Target, a carrier domain-containing protein: MAQVTAVEAQQWLVEKIAHRLGVDPGAVSPEQYFDELDLDSTEALILAGEMENWLGFELGTTTLWYHPTIKDLAAHIAEESGQRATA

Starting nanobody: QVQLQESGGGLVEAGGSLRLSCLGSGLVSLLNAEGWFRQAPGKEREFVASIDLRTGTTNYADSVKGRFTISRDNAKNTVYLQMSSLKPEDTAVYYCAGVALFMPTVWGQGTQVTVSS

Co-folded model of the target and the binder:
Amino acid sequence: MAQVTAVEAQQWLVEKIAHRLGVDPGAVSPEQYFDELDLDSTEALILAGEMENWLGFELGTTTLWYHPTIKDLAAHIAEESGQRATA
Amino acid sequence: QVQLQESGGGLVEAGGSLRLSCLGSGLVSLLNAEGWFRQAPGKEREFVASIDLRTGTTNYADSVKGRFTISRDNAKNTVYLQMSSLKPEDTAVYYCAGVALFMPTVWGQGTQVTVSS
């Protein structure tokens, strides 16, 4: 399984979030918090499924308690991806 | 939408036990984890315990480790906080919370726990 870098994860998130919101990717800042995105629960569920399918693993939940930005989540994804690459 | 409702708070003597319940309703499958926080008067809200709803992994604040246990009853969509060996310092409003990817944290209304000496 290929590792995902923080840059790749951030780009993926920005593009998918922009698509779900119906806005240009330039309008989605990596400094935005996830609770400021105005995704409804159906869109959030779809996006979460797409992300975990793209990654091939389920993310741990510890980081979610700390109100992550898109950038913070991307860094966490890269860390988990790197840890799993030894398989 | 997901709603969380706490119950089980009250007045208890030091050394006693209480069990708090957090009932989830609505699209509860959206949540990845649930947890408990508490806030004493004049203090910041602090983490108490969490449970990952997919793996069952639990985490505890150092101040409650060994005395509190978080668990889940999947059939009832309910998360419990079993509190034992209660101290006056545990007096606070206890909040249930839930987190999911790409969604804001869901908070309950809070339930008062008062531990008398």
């Amino acid at each position: 399984m290929a590792q995902v870098t923080a840059v790749e994860a951030q780009q993926w998130l920005v593009e998918k979030i922009a698509h779900r919101l119906g806005v240009d990717p330039g309008a989605v800042s990596p400094e935005q918090y996830f609770d400021e995105l105005d995704l409804d629960s159906t869109e959030a569920l779809i996006l979460a499924g797409e992300m975990e399918n793209w990654l091939g693993f389920e993310l741990g939940t510890t980081t979610l308690w700390y109100h992550p930005t898109i950038k913070d989540l991307a860094a966490h994804i890269a860390e988990e991806s790197g840890q799993r690459a030894t398989a | 939408q997901v709603q969380l409702q706490e119950s089980g708070g009250g007045l208890v003597e030091a050394g006693g036990s209480l069990r708090l319940s957090c009932l989830g309703s609505g699209l509860v499958s959206l949540l990845n984890a649930e947890g408990w926080f508490r806030q004493a008067p004049g203090k910041e809200r602090e983490f108490v315990a969490s449970i990952d709803l997919r793996t069952g992994t639990t985490n505890y604040a150092d101040s409650v480790k060994g005395r509190f246990t978080i668990s889940r009853d999947n059939a009832k969509n309910t998360v419990y906080l079993q509190m034992s060996s209660l101290k006056p310092e545990d007096t606070a409003v206890y909040y249930c919370a839930g987190v999911a990817l790409f969604m804001p944290t869901v908070w309950g209304q809070g339930t008062q726990v008062t531990v008398s000496s």

The site was a largely helical face of the target, where Leu13, Phe34, Leu47, Ala48, Met51 and Leu73 formed a hydrophobic patch, with Thr61, Leu64 and Trp65 adjoining it. The binder's CDR3 laid Leu101 and Phe102 on the patch, its Ala33, Phe37, Ser50, Ala97 and Val99 gathered around Trp65, and its Arg54 formed salt bridges with the target's Glu52 and Glu58. Numbering is sequential along each chain, with no antibody scheme applied.

All structures and mutation effects were inferred by computation, and none was measured.

## Step 1: positions 32 and 33

Mutating asparagine 32 to tyrosine and alanine 33 to aspartate had a clear upshot: predicted binding deteriorated sharply. These CDR1 residues had rested on the target's Leu64 and on Thr61 and Trp65, respectively. The variant had no reliable pose to show how the added ring and charge fitted, and the starting design was kept.

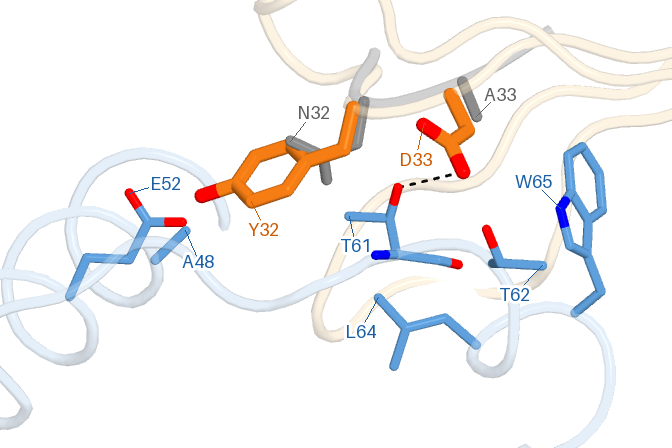
Asparagine 32 to tyrosine and alanine 33 to aspartate near the target's Thr61, Leu64 and Trp65, with old side chains gray, new ones orange and target residues blue. These views use one predicted model apiece and draw its polar contacts as dashes; the text counts only contacts that most of the models share.

## Step 2: positions 32, 52 and 101

In this binder, asparagine 32 to tyrosine, aspartate 52 to glutamate and leucine 101 to phenylalanine boosted predicted binding. Phe101 kept the leucine's partners and also reached the target's Leu59 and Thr61, suggesting that a ring covered this surface more fully. Tyr32 traded Leu64 for Ala48 and Thr61, while the binder's Glu52 preserved a hydrogen bond to Thr61. The three together became the running best.

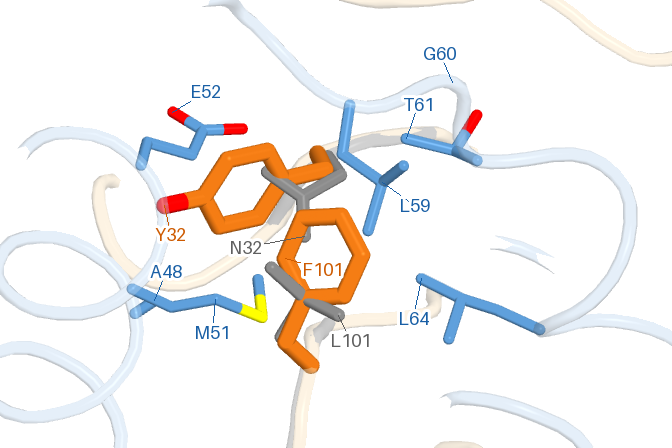
Leucine 101 to phenylalanine and asparagine 32 to tyrosine beside the target's Ala48, Met51, Leu59 and Thr61.

## Step 3: positions 50, 101 and 103

Here serine 50 to leucine, phenylalanine 101 to leucine and methionine 103 to tyrosine greatly lowered predicted binding. The new residues at 50 and 103 kept their predecessors' partners, but Leu101 gave up the target's Leu59 and Thr61, and the binder's Ala33 slipped off Trp65. Losing the ring plausibly contributed, and the set was dropped.

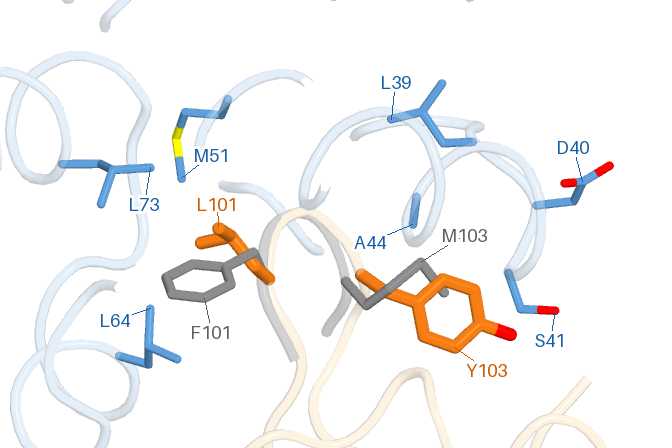
Phenylalanine 101 to leucine and methionine 103 to tyrosine near the target's Ser41, Ala44, Met51 and Leu64.

## Step 4: positions 33, 34 and 102

Against the running best, alanine 33 to tyrosine, glutamate 34 to threonine and phenylalanine 102 to valine were predicted to bind far worse. No dependable pose emerged. Phe102 had filled the target's hydrophobic patch, which valine was probably too short to do, and a tyrosine at 33 may have crowded Trp65.

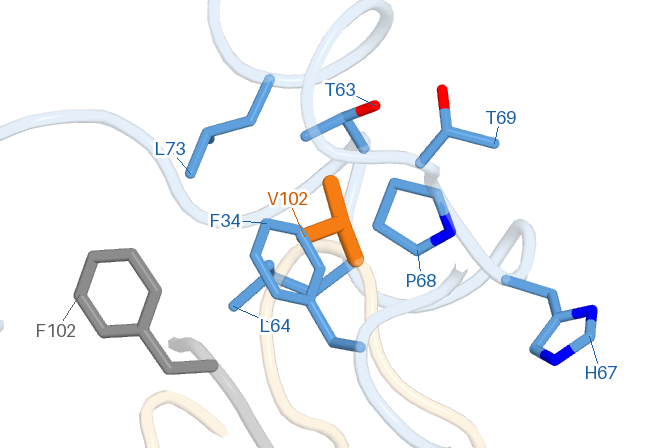
Phenylalanine 102 to valine, laid onto the earlier pose, with the target's Phe34, Leu64 and Leu73.

## Step 5: positions 27 and 50

The variant with leucine 27 to asparagine and serine 50 to threonine had much weaker predicted binding than the running best. Leu27 in CDR1 had leaned on the target's Ser41, and Ser50 in CDR2 on Trp65. One change removed a hydrophobic surface and the other added a methyl group, but the uncertain pose left their effects unresolved.

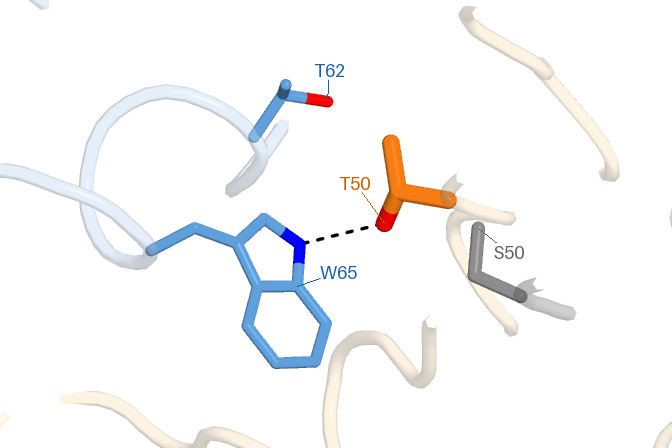
Serine 50 to threonine beside the target's Thr62 and Trp65.

## Step 6: positions 98, 101 and 102

With glycine 98 to tyrosine, phenylalanine 101 to valine and phenylalanine 102 to methionine, predicted binding went down steeply. The model could not place this variant with confidence. CDR3 had lost both rings that covered the target's Ala48, Met51 and Leu73, and gained bulk where glycine had only grazed Trp65.

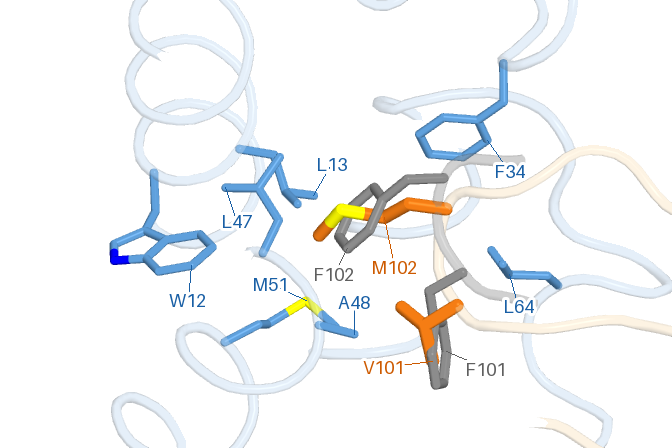
Phenylalanine 102 to methionine and phenylalanine 101 to valine among the target's Phe34, Leu47, Met51 and Leu64.

## Step 7: positions 99 and 100

For valine 99 to tyrosine and alanine 100 to tryptophan, the verdict was a severe decline in predicted binding. Val99 had nestled against the target's Leu64 and Trp65, while Ala100 had scarcely met Leu64. No trustworthy pose resulted, perhaps because two large rings could not fit where compact residues had sat.

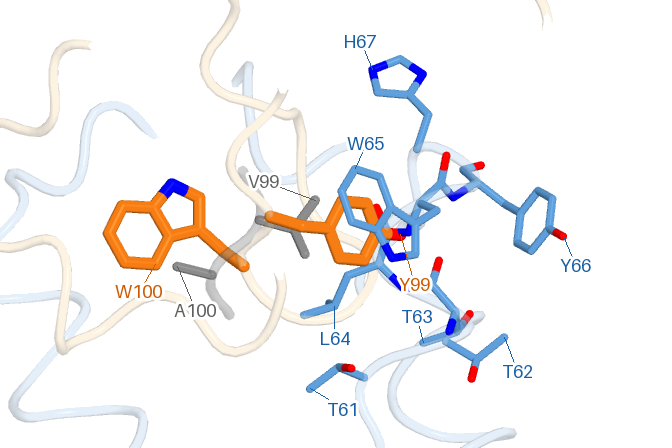
Valine 99 to tyrosine and alanine 100 to tryptophan, laid onto the earlier pose, near the target's Leu64 and Trp65.

## Step 8: positions 98, 101 and 105

In this binder, glycine 98 to leucine, phenylalanine 101 to tyrosine and threonine 105 to serine markedly reduced predicted binding. The pose was unresolved. A hydroxyl at 101 may have been awkward among the target's Met51, Leu59 and Leu73, or replacing Gly98 may have distorted CDR3. Thr105 had made little contact.

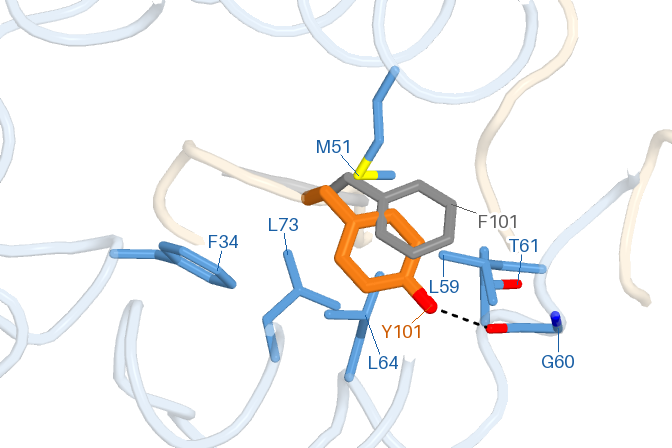
Phenylalanine 101 to tyrosine among the target's Met51, Leu59, Leu64 and Leu73.

## Step 9: positions 99 and 101

Here valine 99 to lysine and phenylalanine 101 to leucine lowered predicted binding substantially, leaving no credible pose. Leucine at 101 had supported a pose before, so suspicion fell on the lysine, which would bring a charge to valine's place against the target's nonpolar Leu64 and Trp65.

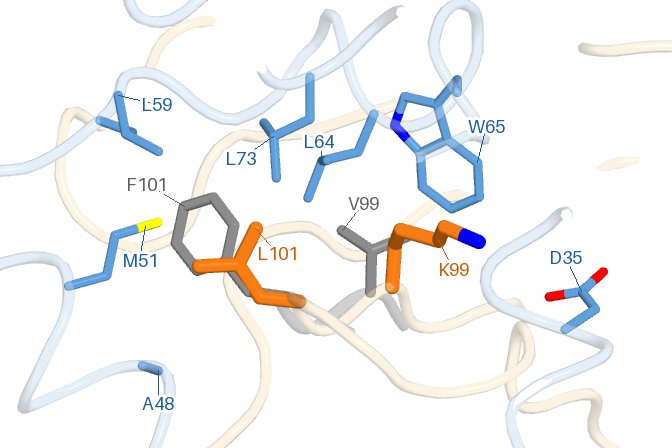
Phenylalanine 101 to leucine and valine 99 to lysine near the target's Met51, Leu64 and Trp65.

## Step 10: positions 32, 99 and 102

Compared with the running best, tyrosine 32 to glycine, valine 99 to proline and phenylalanine 102 to tryptophan fared far worse in predicted binding. Placement was uncertain, and each change was a possible cause. Glycine removed the ring lying on the target's Ala48 and Thr61, proline constrained the CDR3 backbone, and tryptophan may have overfilled the hydrophobic patch.

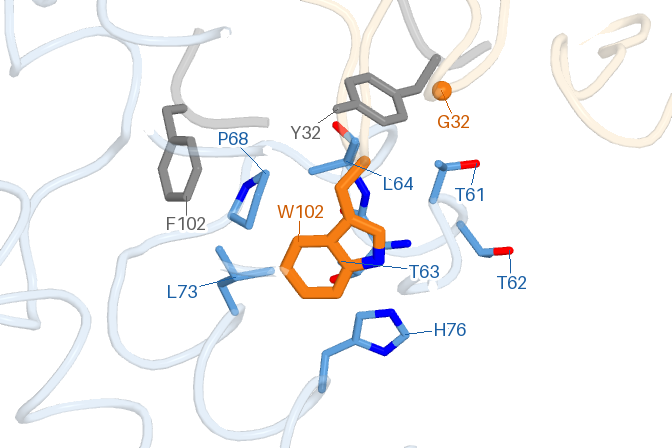
Phenylalanine 102 to tryptophan and tyrosine 32 to glycine, laid onto the earlier pose, with the target's Thr61, Leu64 and Leu73.

## Step 11: positions 33 and 50

The variant with alanine 33 to aspartate and serine 50 to threonine had stronger predicted binding than the running best, and replaced it. Asp33 stayed against the target's Trp65 and formed hydrogen bonds with it and with Thr61, whose hydrogen bond to the binder's Glu52 lapsed. A carboxylate can accept bonds from both an indole NH and a hydroxyl. Thr50 remained on Trp65. Both mutations had appeared in unsuccessful variants, so their value evidently depended on context.

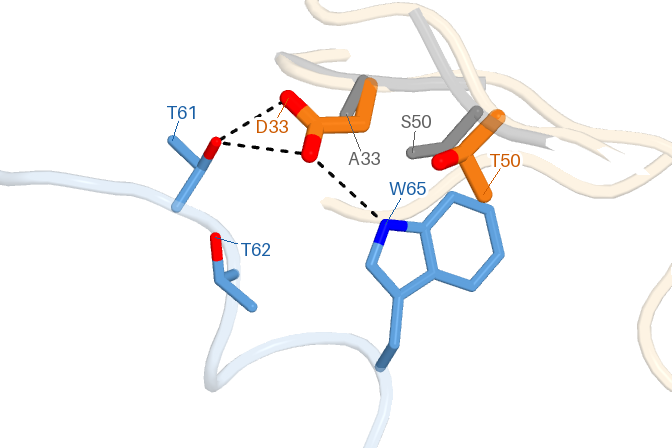
Alanine 33 to aspartate and serine 50 to threonine beside the target's Thr61, Thr62 and Trp65.

## Step 12: positions 99 and 101

With valine 99 to threonine and phenylalanine 101 to leucine, predicted binding went down heavily. Thr99 still touched the target's Leu64 and Trp65, though with a hydroxyl in place of a methyl group. Leu101 lost Thr61 and Leu64, again covering less than the ring had. Neither mutation was retained.

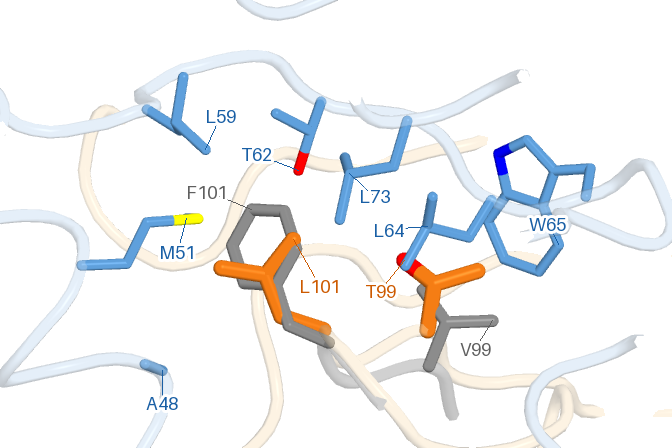
Phenylalanine 101 to leucine and valine 99 to threonine near the target's Met51, Leu59, Leu64 and Trp65.

## Step 13: positions 34 and 103

Glutamate 34 to methionine and methionine 103 to leucine brought this result: predicted binding improved. The binder's Met34, like the glutamate, only brushed Trp65, and Leu103 kept the target's Ala44 while releasing Asp40 and Ser41. Meanwhile Phe102 gained the target's Ile17, Leu37 and Leu39, suggesting that the pair let this ring settle deeper. Both mutations entered the running best.

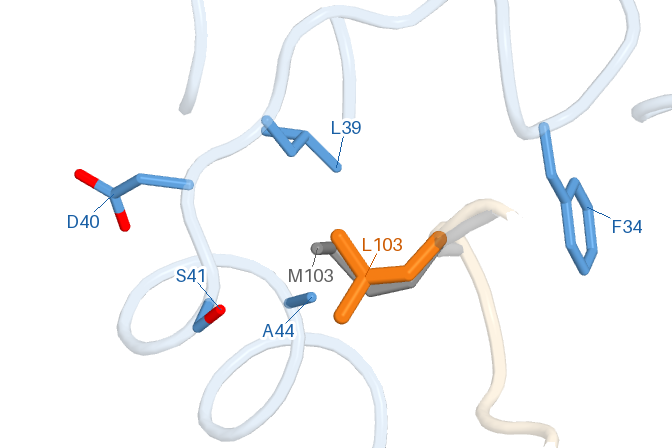
Methionine 103 to leucine beside the target's Asp40, Ser41 and Ala44.

## Step 14: positions 50, 97 and 105

In this binder, threonine 50 to valine, alanine 97 to isoleucine and threonine 105 to arginine strongly reduced predicted binding. Thr50 and Ala97 had both adjoined the target's Trp65, while Thr105 was peripheral. Isoleucine may have crowded the indole, but no firm pose was available to confirm it.

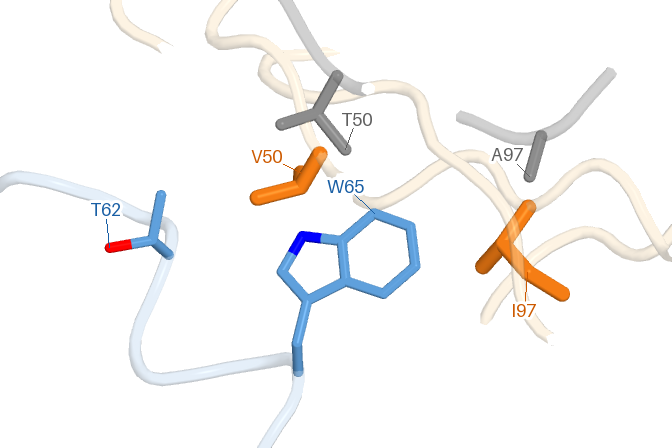
Threonine 50 to valine and alanine 97 to isoleucine near the target's Thr62 and Trp65.

## Step 15: positions 33 and 34

Here aspartate 33 to tryptophan and methionine 34 to tyrosine lowered predicted binding drastically, and no convincing pose was found. The pair removed the carboxylate that had bonded to the target's Thr61 and Trp65 and added two bulky rings, probably more than this corner could hold.

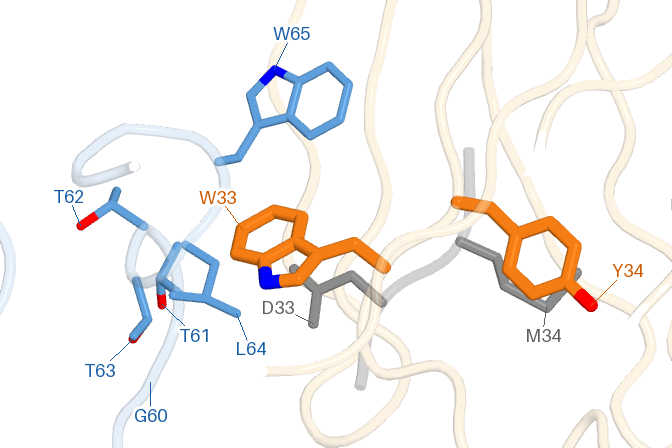
Aspartate 33 to tryptophan and methionine 34 to tyrosine beside the target's Thr61, Leu64 and Trp65.

## Step 16: positions 30, 52 and 102

Relative to the running best, leucine 30 to phenylalanine, glutamate 52 to proline and phenylalanine 102 to tyrosine were far worse in predicted binding. The pose was indeterminate. A hydroxyl at 102 would be costly to bury in the target's nonpolar patch, although a ring in Leu30's place against the target's Ala44 and Leu45, or a proline in CDR2, could also have interfered.

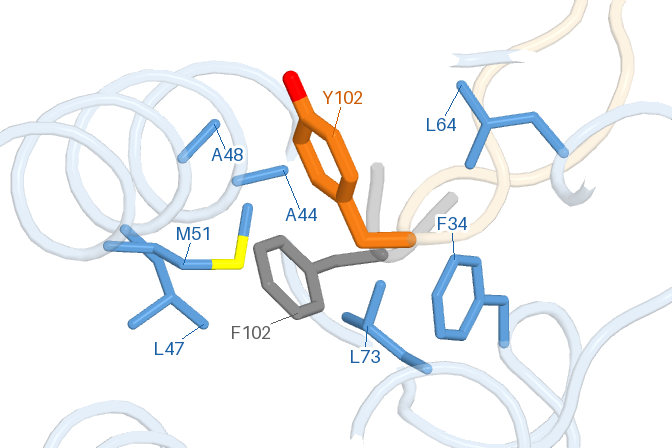
Phenylalanine 102 to tyrosine, laid onto the earlier pose, among the target's Phe34, Leu47, Met51 and Leu73.

## Step 17: positions 33, 99 and 103

The variant carrying aspartate 33 to alanine, valine 99 to isoleucine and leucine 103 to glutamine had far weaker predicted binding than the running best. It gave up the hydrogen-bonding carboxylate, added bulk by the target's Leu64 and Trp65, and put a polar residue where leucine had met Ala44. Alanine at 33 had been tolerated earlier, so that change alone seemed unlikely to explain the absence of a reliable pose.

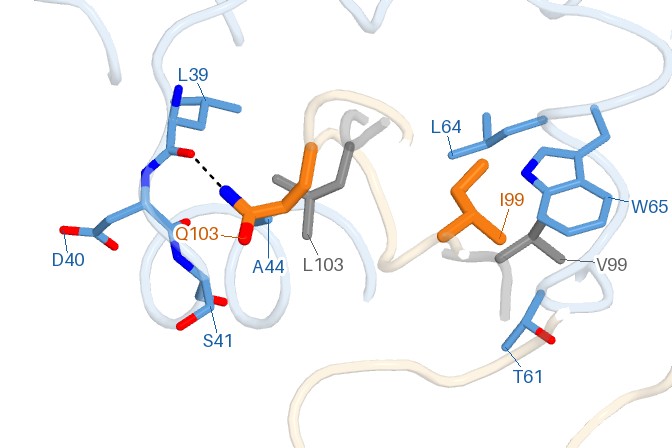
Leucine 103 to glutamine and valine 99 to isoleucine near the target's Ala44, Leu64 and Trp65.

## Step 18: positions 27 and 30

With leucine 27 to glycine and leucine 30 to tryptophan, predicted binding went down by a wide margin. Gly27 lost the leucine's hold on the target's Ser41 and Leu45, and Trp30 kept those two but left Ala44. Phe102 also withdrew from the target's Leu37 and Leu39, suggesting that the CDR1 leucines had helped seat CDR3.

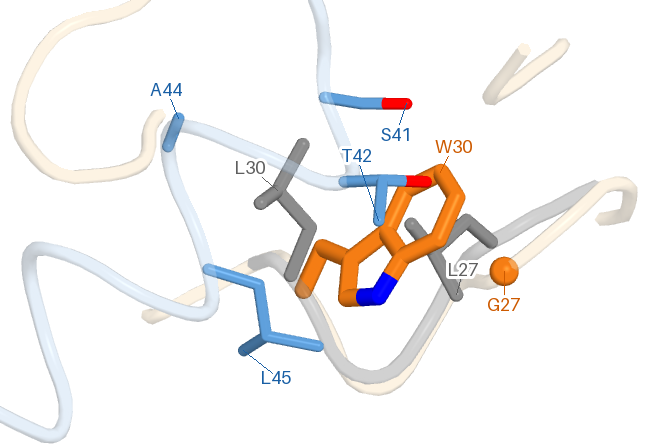
Leucine 30 to tryptophan and leucine 27 to glycine beside the target's Ser41, Ala44 and Leu45.

## Step 19: positions 32 and 103

For tyrosine 32 to alanine and leucine 103 to arginine, the finding was a large deterioration in predicted binding. Alanine removed the ring spanning the target's Ala48 and Thr61, and arginine replaced a nonpolar partner of Ala44 with a charged one. Without a settled pose, the two effects could not be separated.

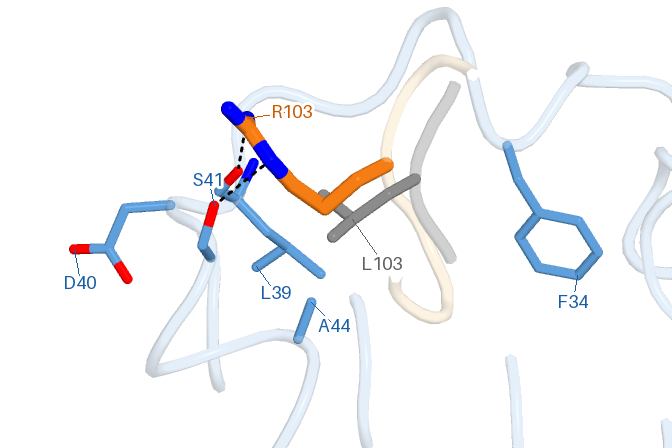
Leucine 103 to arginine near the target's Asp40, Ser41 and Ala44.

## What the target favored

The best design came from step 13 and included the mutations of steps 2 and 11. Its modelled interface was confident, and its predicted binding was far better than that of the start.

Final nanobody: QVQLQESGGGLVEAGGSLRLSCLGSGLVSLLYDMGWFRQAPGKEREFVATIELRTGTTNYADSVKGRFTISRDNAKNTVYLQMSSLKPEDTAVYYCAGVAFFLPTVWGQGTQVTVSS

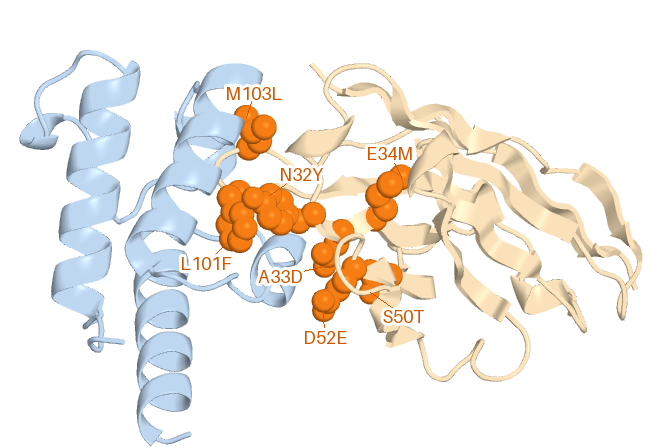
The final complex, with the target pale blue, the binder pale orange and side chains that differ from the start as orange spheres.

The predictions favored phenylalanines at binder positions 101 and 102, the first reaching across Met51, Leu59 and Leu64 of the target and the second filling its hydrophobic patch. Around the target's Trp65 they favored compact residues, namely Thr50, Ala97 and Val99, with Asp33 supplying hydrogen bonds. The binder's Tyr32 covered Ala48 and Thr61, and its leucines at 27, 30 and 103 lined the helix bearing Ser41, Ala44 and Leu45. Its Phe37, Arg54 and Pro104 also made contacts but were never varied.

Because mutations always came in groups, the cautions are inferences. The predictions argued against shrinking, enlarging or hydroxylating either CDR3 phenylalanine, crowding Trp65, placing polar or charged residues at 99 or 103, and stripping away the side chains at 27 and 32.